Engineer: The target is small ribosomal subunit protein bS16 from the Microgenomates group.

Target sequence: MSVRIRLKRVGKKDRATYRIIAIDKREKRDGKALDTIGFYDPTLNPNKVQFDQKKLDRWVSHGAIISDSVRQIIKA

Starting minibinder: QSEEELDELEEEIEEEVVRKVKNAKSLEEAKEVLINALKKYPDSEVSYLQDLAKIGGLDEKFPDKAKEYRKEIQKELQELKELIRRLKRIFLNQ

In silico complex, binder last:
């Protein structure tokens, strides 16, 4: 399985927020996520992160690789 | 269309910038990471590179001056991006 857990940038150019998604590393399906796990808003202080731990654990148990960015914001 | 190409590029930029900022031992080193990322990926938005620096822990590693230094980095990155944009126009117009 070549699934990555990564951030997908959304929102306005200078006010971006990020979704935490599962995506197939090799597939170029117009950025279609396999699943949406959570979100991250760096514009807030403290910055805001919300994610579904059960979804994350399930993907990881099936071999998904968590990106460094996601690791930093969820501190897992 | 170009958003999809940026999405692929953002995965590459994310791995490089966040990891290198996380490992940077000084604010100057972190600045070099962002400058090099913009040189390598010149279509990257400056605000995105700054978000990646924040994700990489810049504020936590250097809490005393991080906000002021980010403003300095912002100016330098914006100037570099504008220079790259100008050079591309000159090249394409020939």
């Amino acid at each position: 399985m070549s699934v990555r857990i990564r951030l997908k940038r959304v929102g306005k150019k200078d006010r971006a927020t990020y979704r935490i998604i599962a995506i197939d590393k090799r597939e170029k399906r117009d950025g279609k996520a396999l699943d949406t796990i959570g979100f991250y808003d760096p514009t807030l202080n403290p910055n805001k992160v919300q994610f579904d731990q059960k979804k994350l654990d399930r993907w990881v148990s099936h071999g998904a690789i968590i990106s460094d960015s996601v690791r930093q914001i969820i501190k897992a | 269309q170009s958003e999809e190409e940026l999405d692929e590029l953002e995965e590459e930029i994310e791995e490089e910038v966040v990891r290198k900022v996380k490992n940077a031992k000084s604010l100057e080193e972190a600045k070099e990471v962002l400058i090099n990322a913009l040189k390598k990926y010149p279509d990257s938005e400056v605000s995105y590179l700054q978000d990646l620096a924040k994700i990489g822990g810049l504020d936590e590693k250097f809490p005393d001056k991080a906000k002021e230094y980010r403003k300095e980095i912002q100016k330098e990155l914006q100037e570099l991006k504008e220079l790259i944009r100008r050079l591309k126009r000159i090249f394409l117009n020939q």

Analyst: All the structures and binding changes here are a model's predictions, not observations.

Engineer: Briefly: the binder's Asp51 to Leu, and binding?

Analyst: It greatly impairs predicted binding. Asp51, in the binder's third helix, lies against the target's Tyr18 and hydrogen-bonds to it, while the leucine candidate cannot be placed reliably on the target. Leucine's side chain cannot accept a hydrogen bond, which may be the trouble. The starting sequence remains the working design.

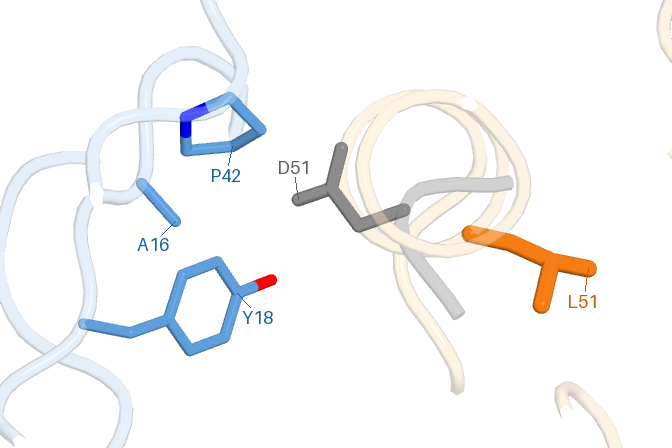
Asp51 to Leu, laid onto the earlier pose near the target's Ala16, Tyr18 and Pro42, with the old side chain gray, the new one orange and target residues blue. Throughout, dashed lines are the polar contacts of just the one model drawn; the discussion ignores those that don't recur across predictions.

Engineer: Do Arg19 to Glu and Glu45 to Ser together sacrifice binding strength?

Analyst: Yes, predicted strength drops, and neither is kept. Arg19, in the first helix, only grazes the target's Asp68. Glu45, in a loop, forms a salt bridge with the target's Arg9 and rests against Lys13. Serine lacks that charge, and a glutamate at 19 could repel Asp68, but the candidate's pose is uncertain and either could be responsible.

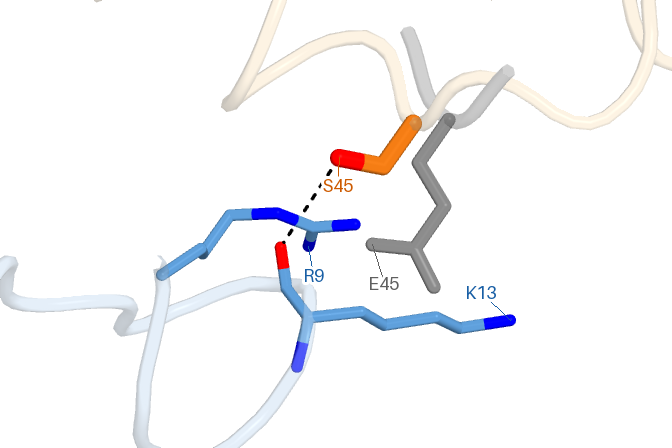
Glu45 to Ser, with the target's Arg9 and Lys13.

Engineer: Is Glu14 to Val with Glu45 to Phe likely to hurt the interaction?

Analyst: Yes, it likely hurts badly, so both are dropped. Glu14, in the first helix, hydrogen-bonds to the target's Ser67 and Ser69. Neither new side chain can make hydrogen bonds or salt bridges, and no dependable complex emerges. Losing Glu45's pairing with Arg9 is again a suspect, though the effects cannot be separated.

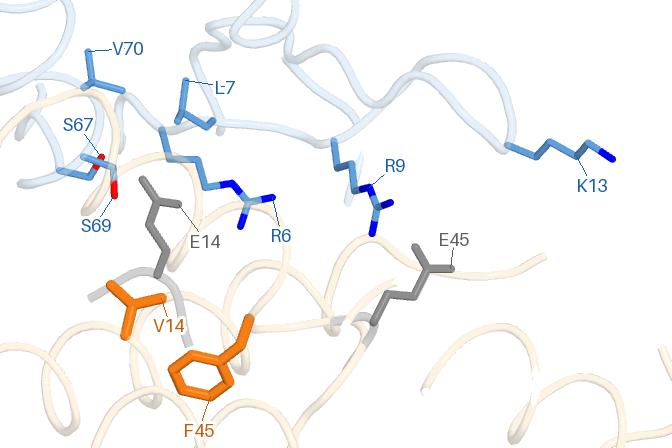
Glu14 to Val and Glu45 to Phe, with target residues including Leu7, Arg9, Lys13, Ser67 and Ser69.

Engineer: What does Glu4 to Ala do to binding?

Analyst: Essentially nothing, by prediction. Glu4, early in the first helix, sits near the target's Asp30, which shares its negative charge. Alanine removes that possible repulsion but makes no lasting contact itself. The repulsion apparently costs little, and the working design keeps Glu4.

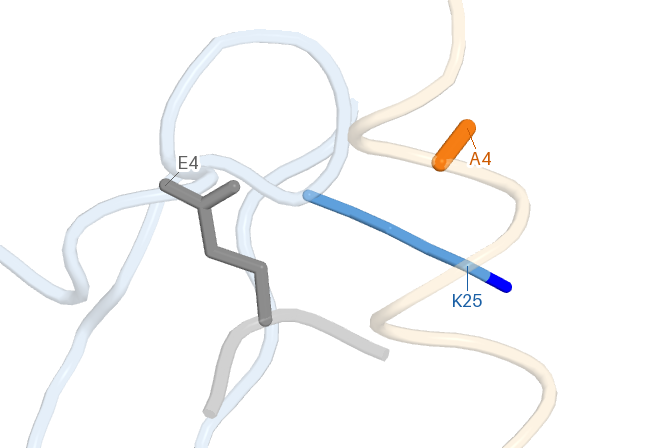
Glu4 to Ala, with the old binder laid onto the new pose and the target's Lys25 drawn.

Engineer: Is strength sacrificed by Glu10 to Leu plus Lys22 to Glu?

Analyst: Yes, modelled binding weakens, and we keep neither. Both are in the first helix, where Glu10 makes a salt bridge to the target's Arg9 and Lys22 brushes Gln72. The candidate has no trustworthy pose. Losing an acid beside Arg9 is a plausible cause, but the charge reversal at 22 may also matter.

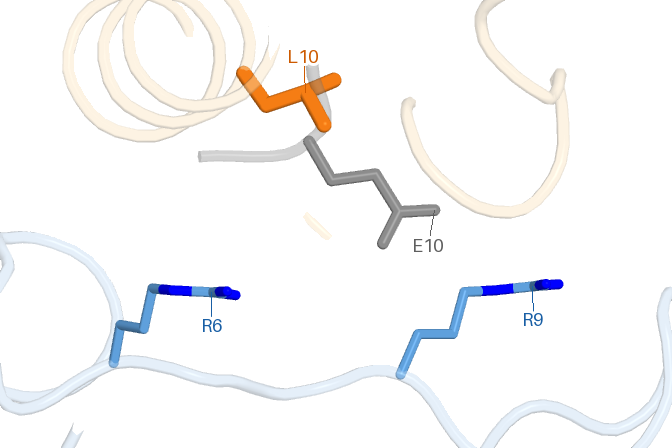
Glu10 to Leu, with the target's Arg6 and Arg9.

Engineer: Would Glu12 to Ile and Tyr48 to Phe harm the interaction?

Analyst: No, they should actually help, and this becomes the working design. Position 12, in the first helix, has no stable target contact as either residue. In the third helix, Phe48 lies against the target's Arg9 and Tyr18 just as tyrosine does, so the hydroxyl seems dispensable. Elsewhere, the binder's Glu14 loses its hydrogen bond to Ser67, and Glu15 its salt bridge to Arg4. These contacts don't explain the gain, and neither substitution can take sole credit.

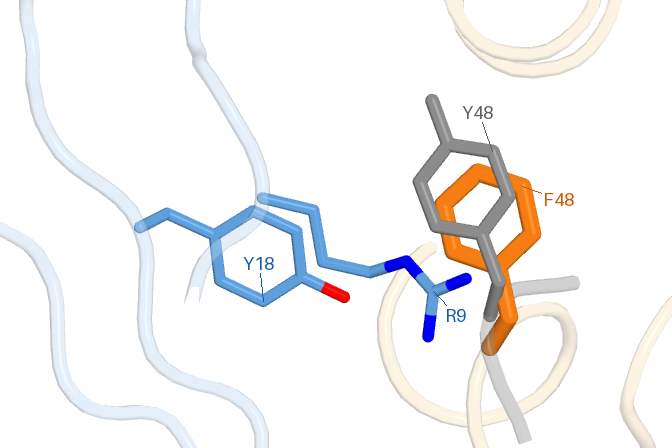
Tyr48 to Phe, with the target's Arg9 and Tyr18.

Engineer: Briefly: Glu14 to Ile, and binding?

Analyst: It greatly improves predicted binding, so Ile14 is carried forward. In the design it replaces, Glu14 touches the target's Leu7 and Ser69 and hydrogen-bonds to the serine. Isoleucine keeps only the Leu7 contact, and a hydrocarbon side chain probably suits that neighbour better than a charged one. Other binder residues gain too: Glu10 settles against Arg9, Glu11 pairs with Arg4, and Glu15 hydrogen-bonds to Ser67. The similar valine fares badly earlier, but it comes with Phe45, so it is no clean comparison.

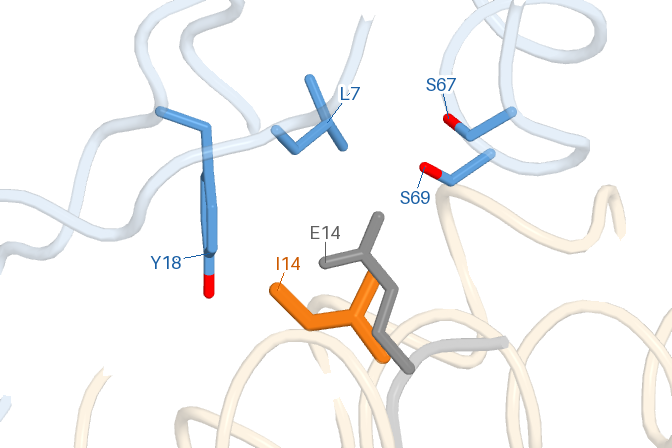
Glu14 to Ile, with the target's Leu7, Tyr18, Ser67 and Ser69.

Engineer: Do Ser47 to Ala and Asp51 to Glu cost binding strength?

Analyst: Yes, a great deal in the prediction, and both are discarded. In the third helix, Ser47 hydrogen-bonds to the backbone of the target's Lys13, while Asp51 bonds to Tyr18 and nestles against it and Pro42. The model cannot settle on a pose for the candidate. Alanine has no hydroxyl, and glutamate keeps the charge but may reach too far; either could disturb the fit.

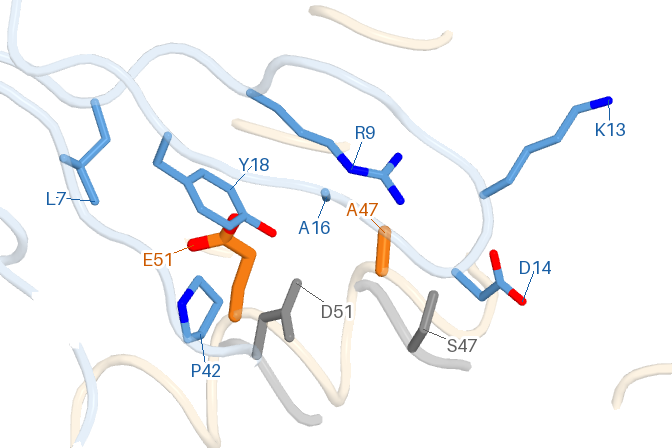
Ser47 to Ala and Asp51 to Glu, laid onto the earlier pose, with target residues including Lys13, Tyr18 and Pro42.

Engineer: Is Glu4 to Phe with Glu15 to Arg likely to hurt?

Analyst: Yes, it likely hurts severely, and the working design stands. Glu4 now lies against the target's Lys28 and Arg29 and hydrogen-bonds to the Asp30 backbone. Further along the first helix, Glu15 bonds to Ser67, Ser69 and the backbone of Asp68 and Ser69. Arginine is a donor and could hardly replace an acceptor there. That may be why the placement turns unreliable, though the bulky Phe4 could contribute.

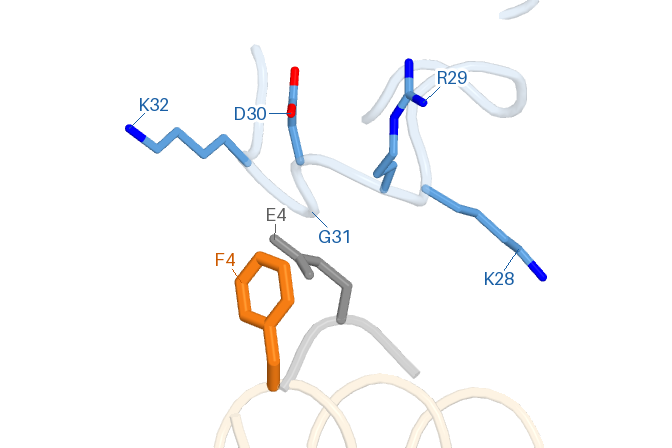
Glu4 to Phe, with the target's Lys28, Arg29, Asp30, Gly31 and Lys32.

Engineer: What do Gln1 to Pro and Glu11 to Asp do to binding?

Analyst: They improve it in the model, and both enter the working design. The binder's first residue makes no persistent target contact before or after. In the first helix, Asp11 keeps glutamate's salt bridges to the target's Arg4 and Arg6 and still lies against Arg6. A shorter acid might hold these arginines with less flexibility, but the unchanged contacts don't reveal why the candidate gains, or which substitution matters.

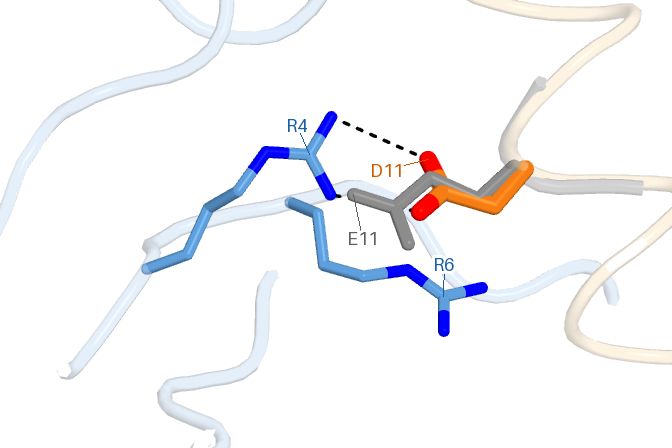
Glu11 to Asp, with the target's Arg4 and Arg6.

Engineer: Does Val18 to Ile sacrifice strength?

Analyst: Yes, computed strength falls, so valine stays. Both side chains rest on the target's Ser69 from the first helix, so the contacts offer no explanation. Perhaps there is little room for isoleucine's extra carbon.

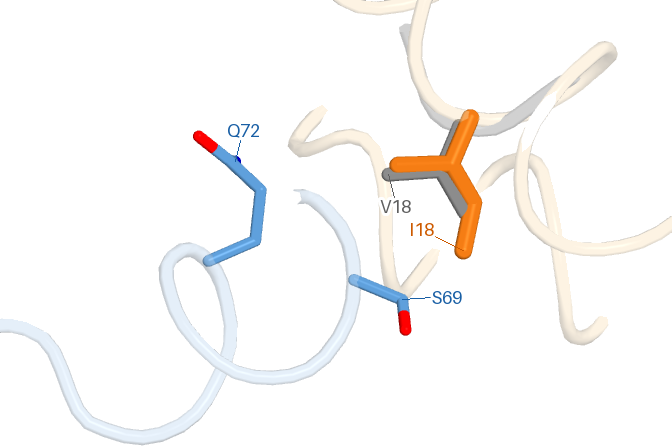
Val18 to Ile, with the target's Ser69 and Gln72.

Engineer: Would Glu8 to Lys and Asp11 to Ser damage the interaction?

Analyst: Yes, the expected damage is large, and neither is adopted. In the first helix, Glu8 pairs with the target's Lys28, and Asp11 with Arg4 and Arg6. The candidate has no convincing bound arrangement. Reversing one charge and removing the other probably spoils the match to this positive surface, though their shares are unknown.

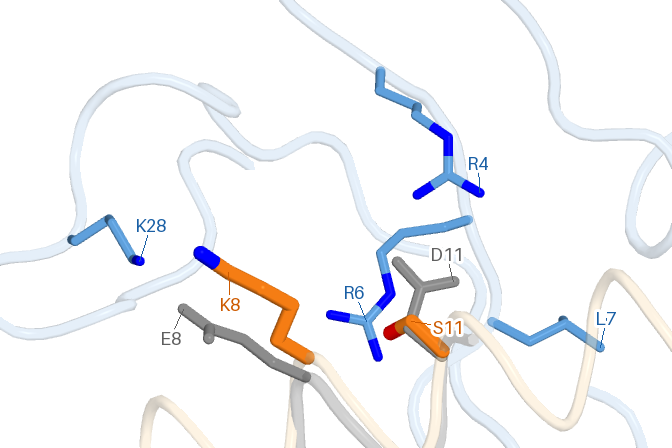
Glu8 to Lys and Asp11 to Ser, laid onto the earlier pose, with the target's Arg4, Arg6, Leu7 and Lys28.

Engineer: Briefly: Glu45 to Leu with Phe48 to Met, and binding?

Analyst: Predicted binding is heavily impaired, and both are left behind. Leucine cannot make Glu45's salt bridge to the target's Arg9, and flexible methionine lacks the flat ring that Phe48 lays against Arg9 and Tyr18. Where this candidate would sit is unclear. Serine, phenylalanine and leucine at 45 all accompany losses, which suggests the acid matters, although none comes alone.

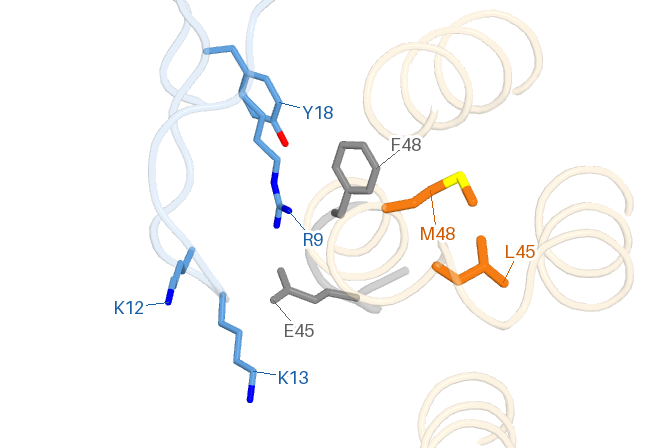
Glu45 to Leu and Phe48 to Met, laid onto the earlier pose, with the target's Arg9, Lys12, Lys13 and Tyr18.

Engineer: Do Asp7 to Leu and Lys22 to Arg give up binding strength?

Analyst: No, predicted strength is about preserved, but without a gain the working design stays. In the first helix, Asp7's salt bridge to the target's Arg6 gives way to a backbone hydrogen bond, and Leu7 leans on Lys8 and Gly31. Lys22 rests on Gln72, whereas arginine only skims it and Asp68.

Elsewhere, the binder's Glu10 moves its salt bridge from Arg9 to Arg6 and bonds to Arg9's backbone, while Ile14 gains contact with the target's Leu7. Asp11 loses its bridge to Arg6, and Gly56 its backbone bond to Gln72. The gains and losses seem to cancel.

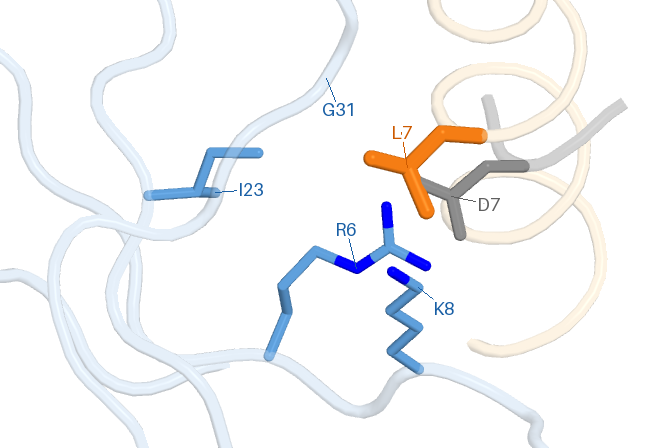
Asp7 to Leu, with the target's Arg6, Lys8, Ile23 and Gly31.

Engineer: Is Ser47 to Gly with Asp51 to Asn likely to hurt the interaction?

Analyst: Yes, it likely hurts greatly, so neither is retained. Ser47 now sits against the target's Asp14, and Asp51 still bonds to Tyr18 beside Pro42. The candidate's position on the target is doubtful. Asparagine keeps aspartate's size without its charge, which could weaken the hydrogen bond, while glycine removes a side chain and may loosen the helix.

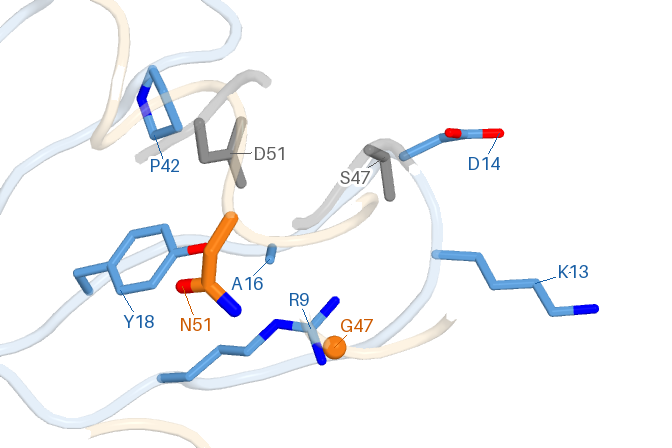
Ser47 to Gly and Asp51 to Asn, laid onto the earlier pose, with target residues including Asp14, Tyr18 and Pro42.

Engineer: What about Glu8 to Lys with Asp51 to Pro?

Analyst: They sharply impair modelled binding and are not carried forward. Lysine would put a positive charge where Glu8 pairs with the target's Lys28. Proline cannot supply Asp51's hydrogen bond to Tyr18 and may kink the third helix. With no credible pose, either or both could be the cause.

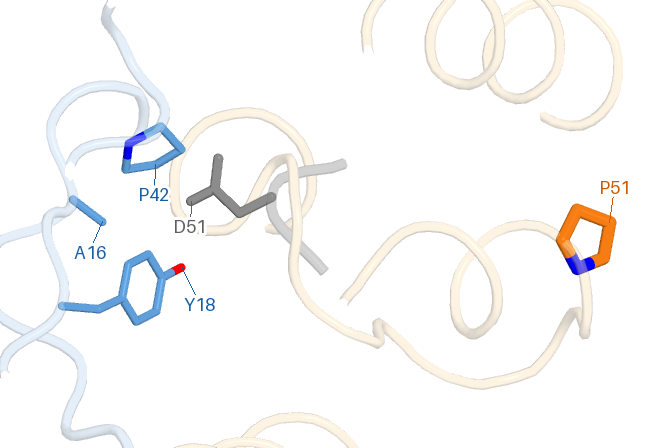
Asp51 to Pro, laid onto the earlier pose, with the target's Ala16, Tyr18 and Pro42.

Engineer: Which design is best overall?

Analyst: The one carrying Gln1 to Pro, Glu11 to Asp, Glu12 to Ile, Glu14 to Ile and Tyr48 to Phe. It is predicted to bind far better than the start, with a confidently modelled interface.

Final sequence: PSEEELDELEDIIIEEVVRKVKNAKSLEEAKEVLINALKKYPDSEVSFLQDLAKIGGLDEKFPDKAKEYRKEIQKELQELKELIRRLKRIFLNQ

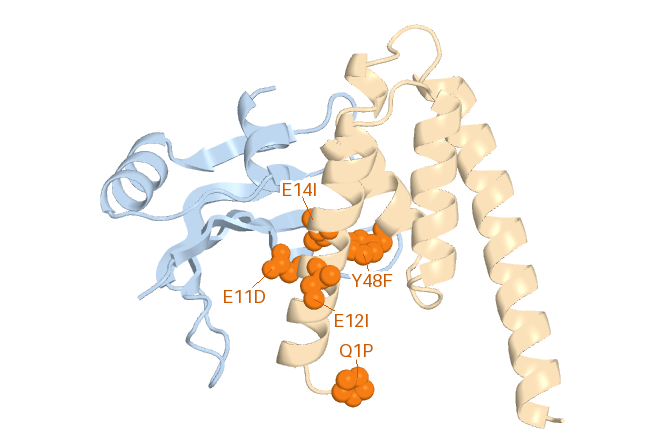
The final complex, with the target pale blue, the binder pale orange and side chains that differ from the start as orange spheres.

Engineer: What does this target want from a binder?

Analyst: The predictions favor acids facing its basic residues: binder Asp11 at Arg4 and Arg6, Glu8 at Lys28, and Glu10 and Glu45 at Arg9. Glu15 both pairs with Arg4 and hydrogen-bonds along the target's Ser67 to Ser69. The third helix is best served by a short acid at 51 for Tyr18 and an aromatic ring at 48 against Arg9 and Tyr18. Its Ser47 meets Asp14, and its unchanged Ile55 covers the target's Leu7, Tyr40, Ser69 and Ile73.

Isoleucine at 14 gives the clearest single predicted gain, although its own contact with Leu7 is not steady in the final model. Position 18 prefers valine to isoleucine, while 4, 7 and 22 tolerate some change. The predictions argue against enlarging Val18, replacing Asp51, or neutralizing or reversing the acids at 8, 10, 11, 15 and 45, though the evidence for those last positions comes only from paired substitutions.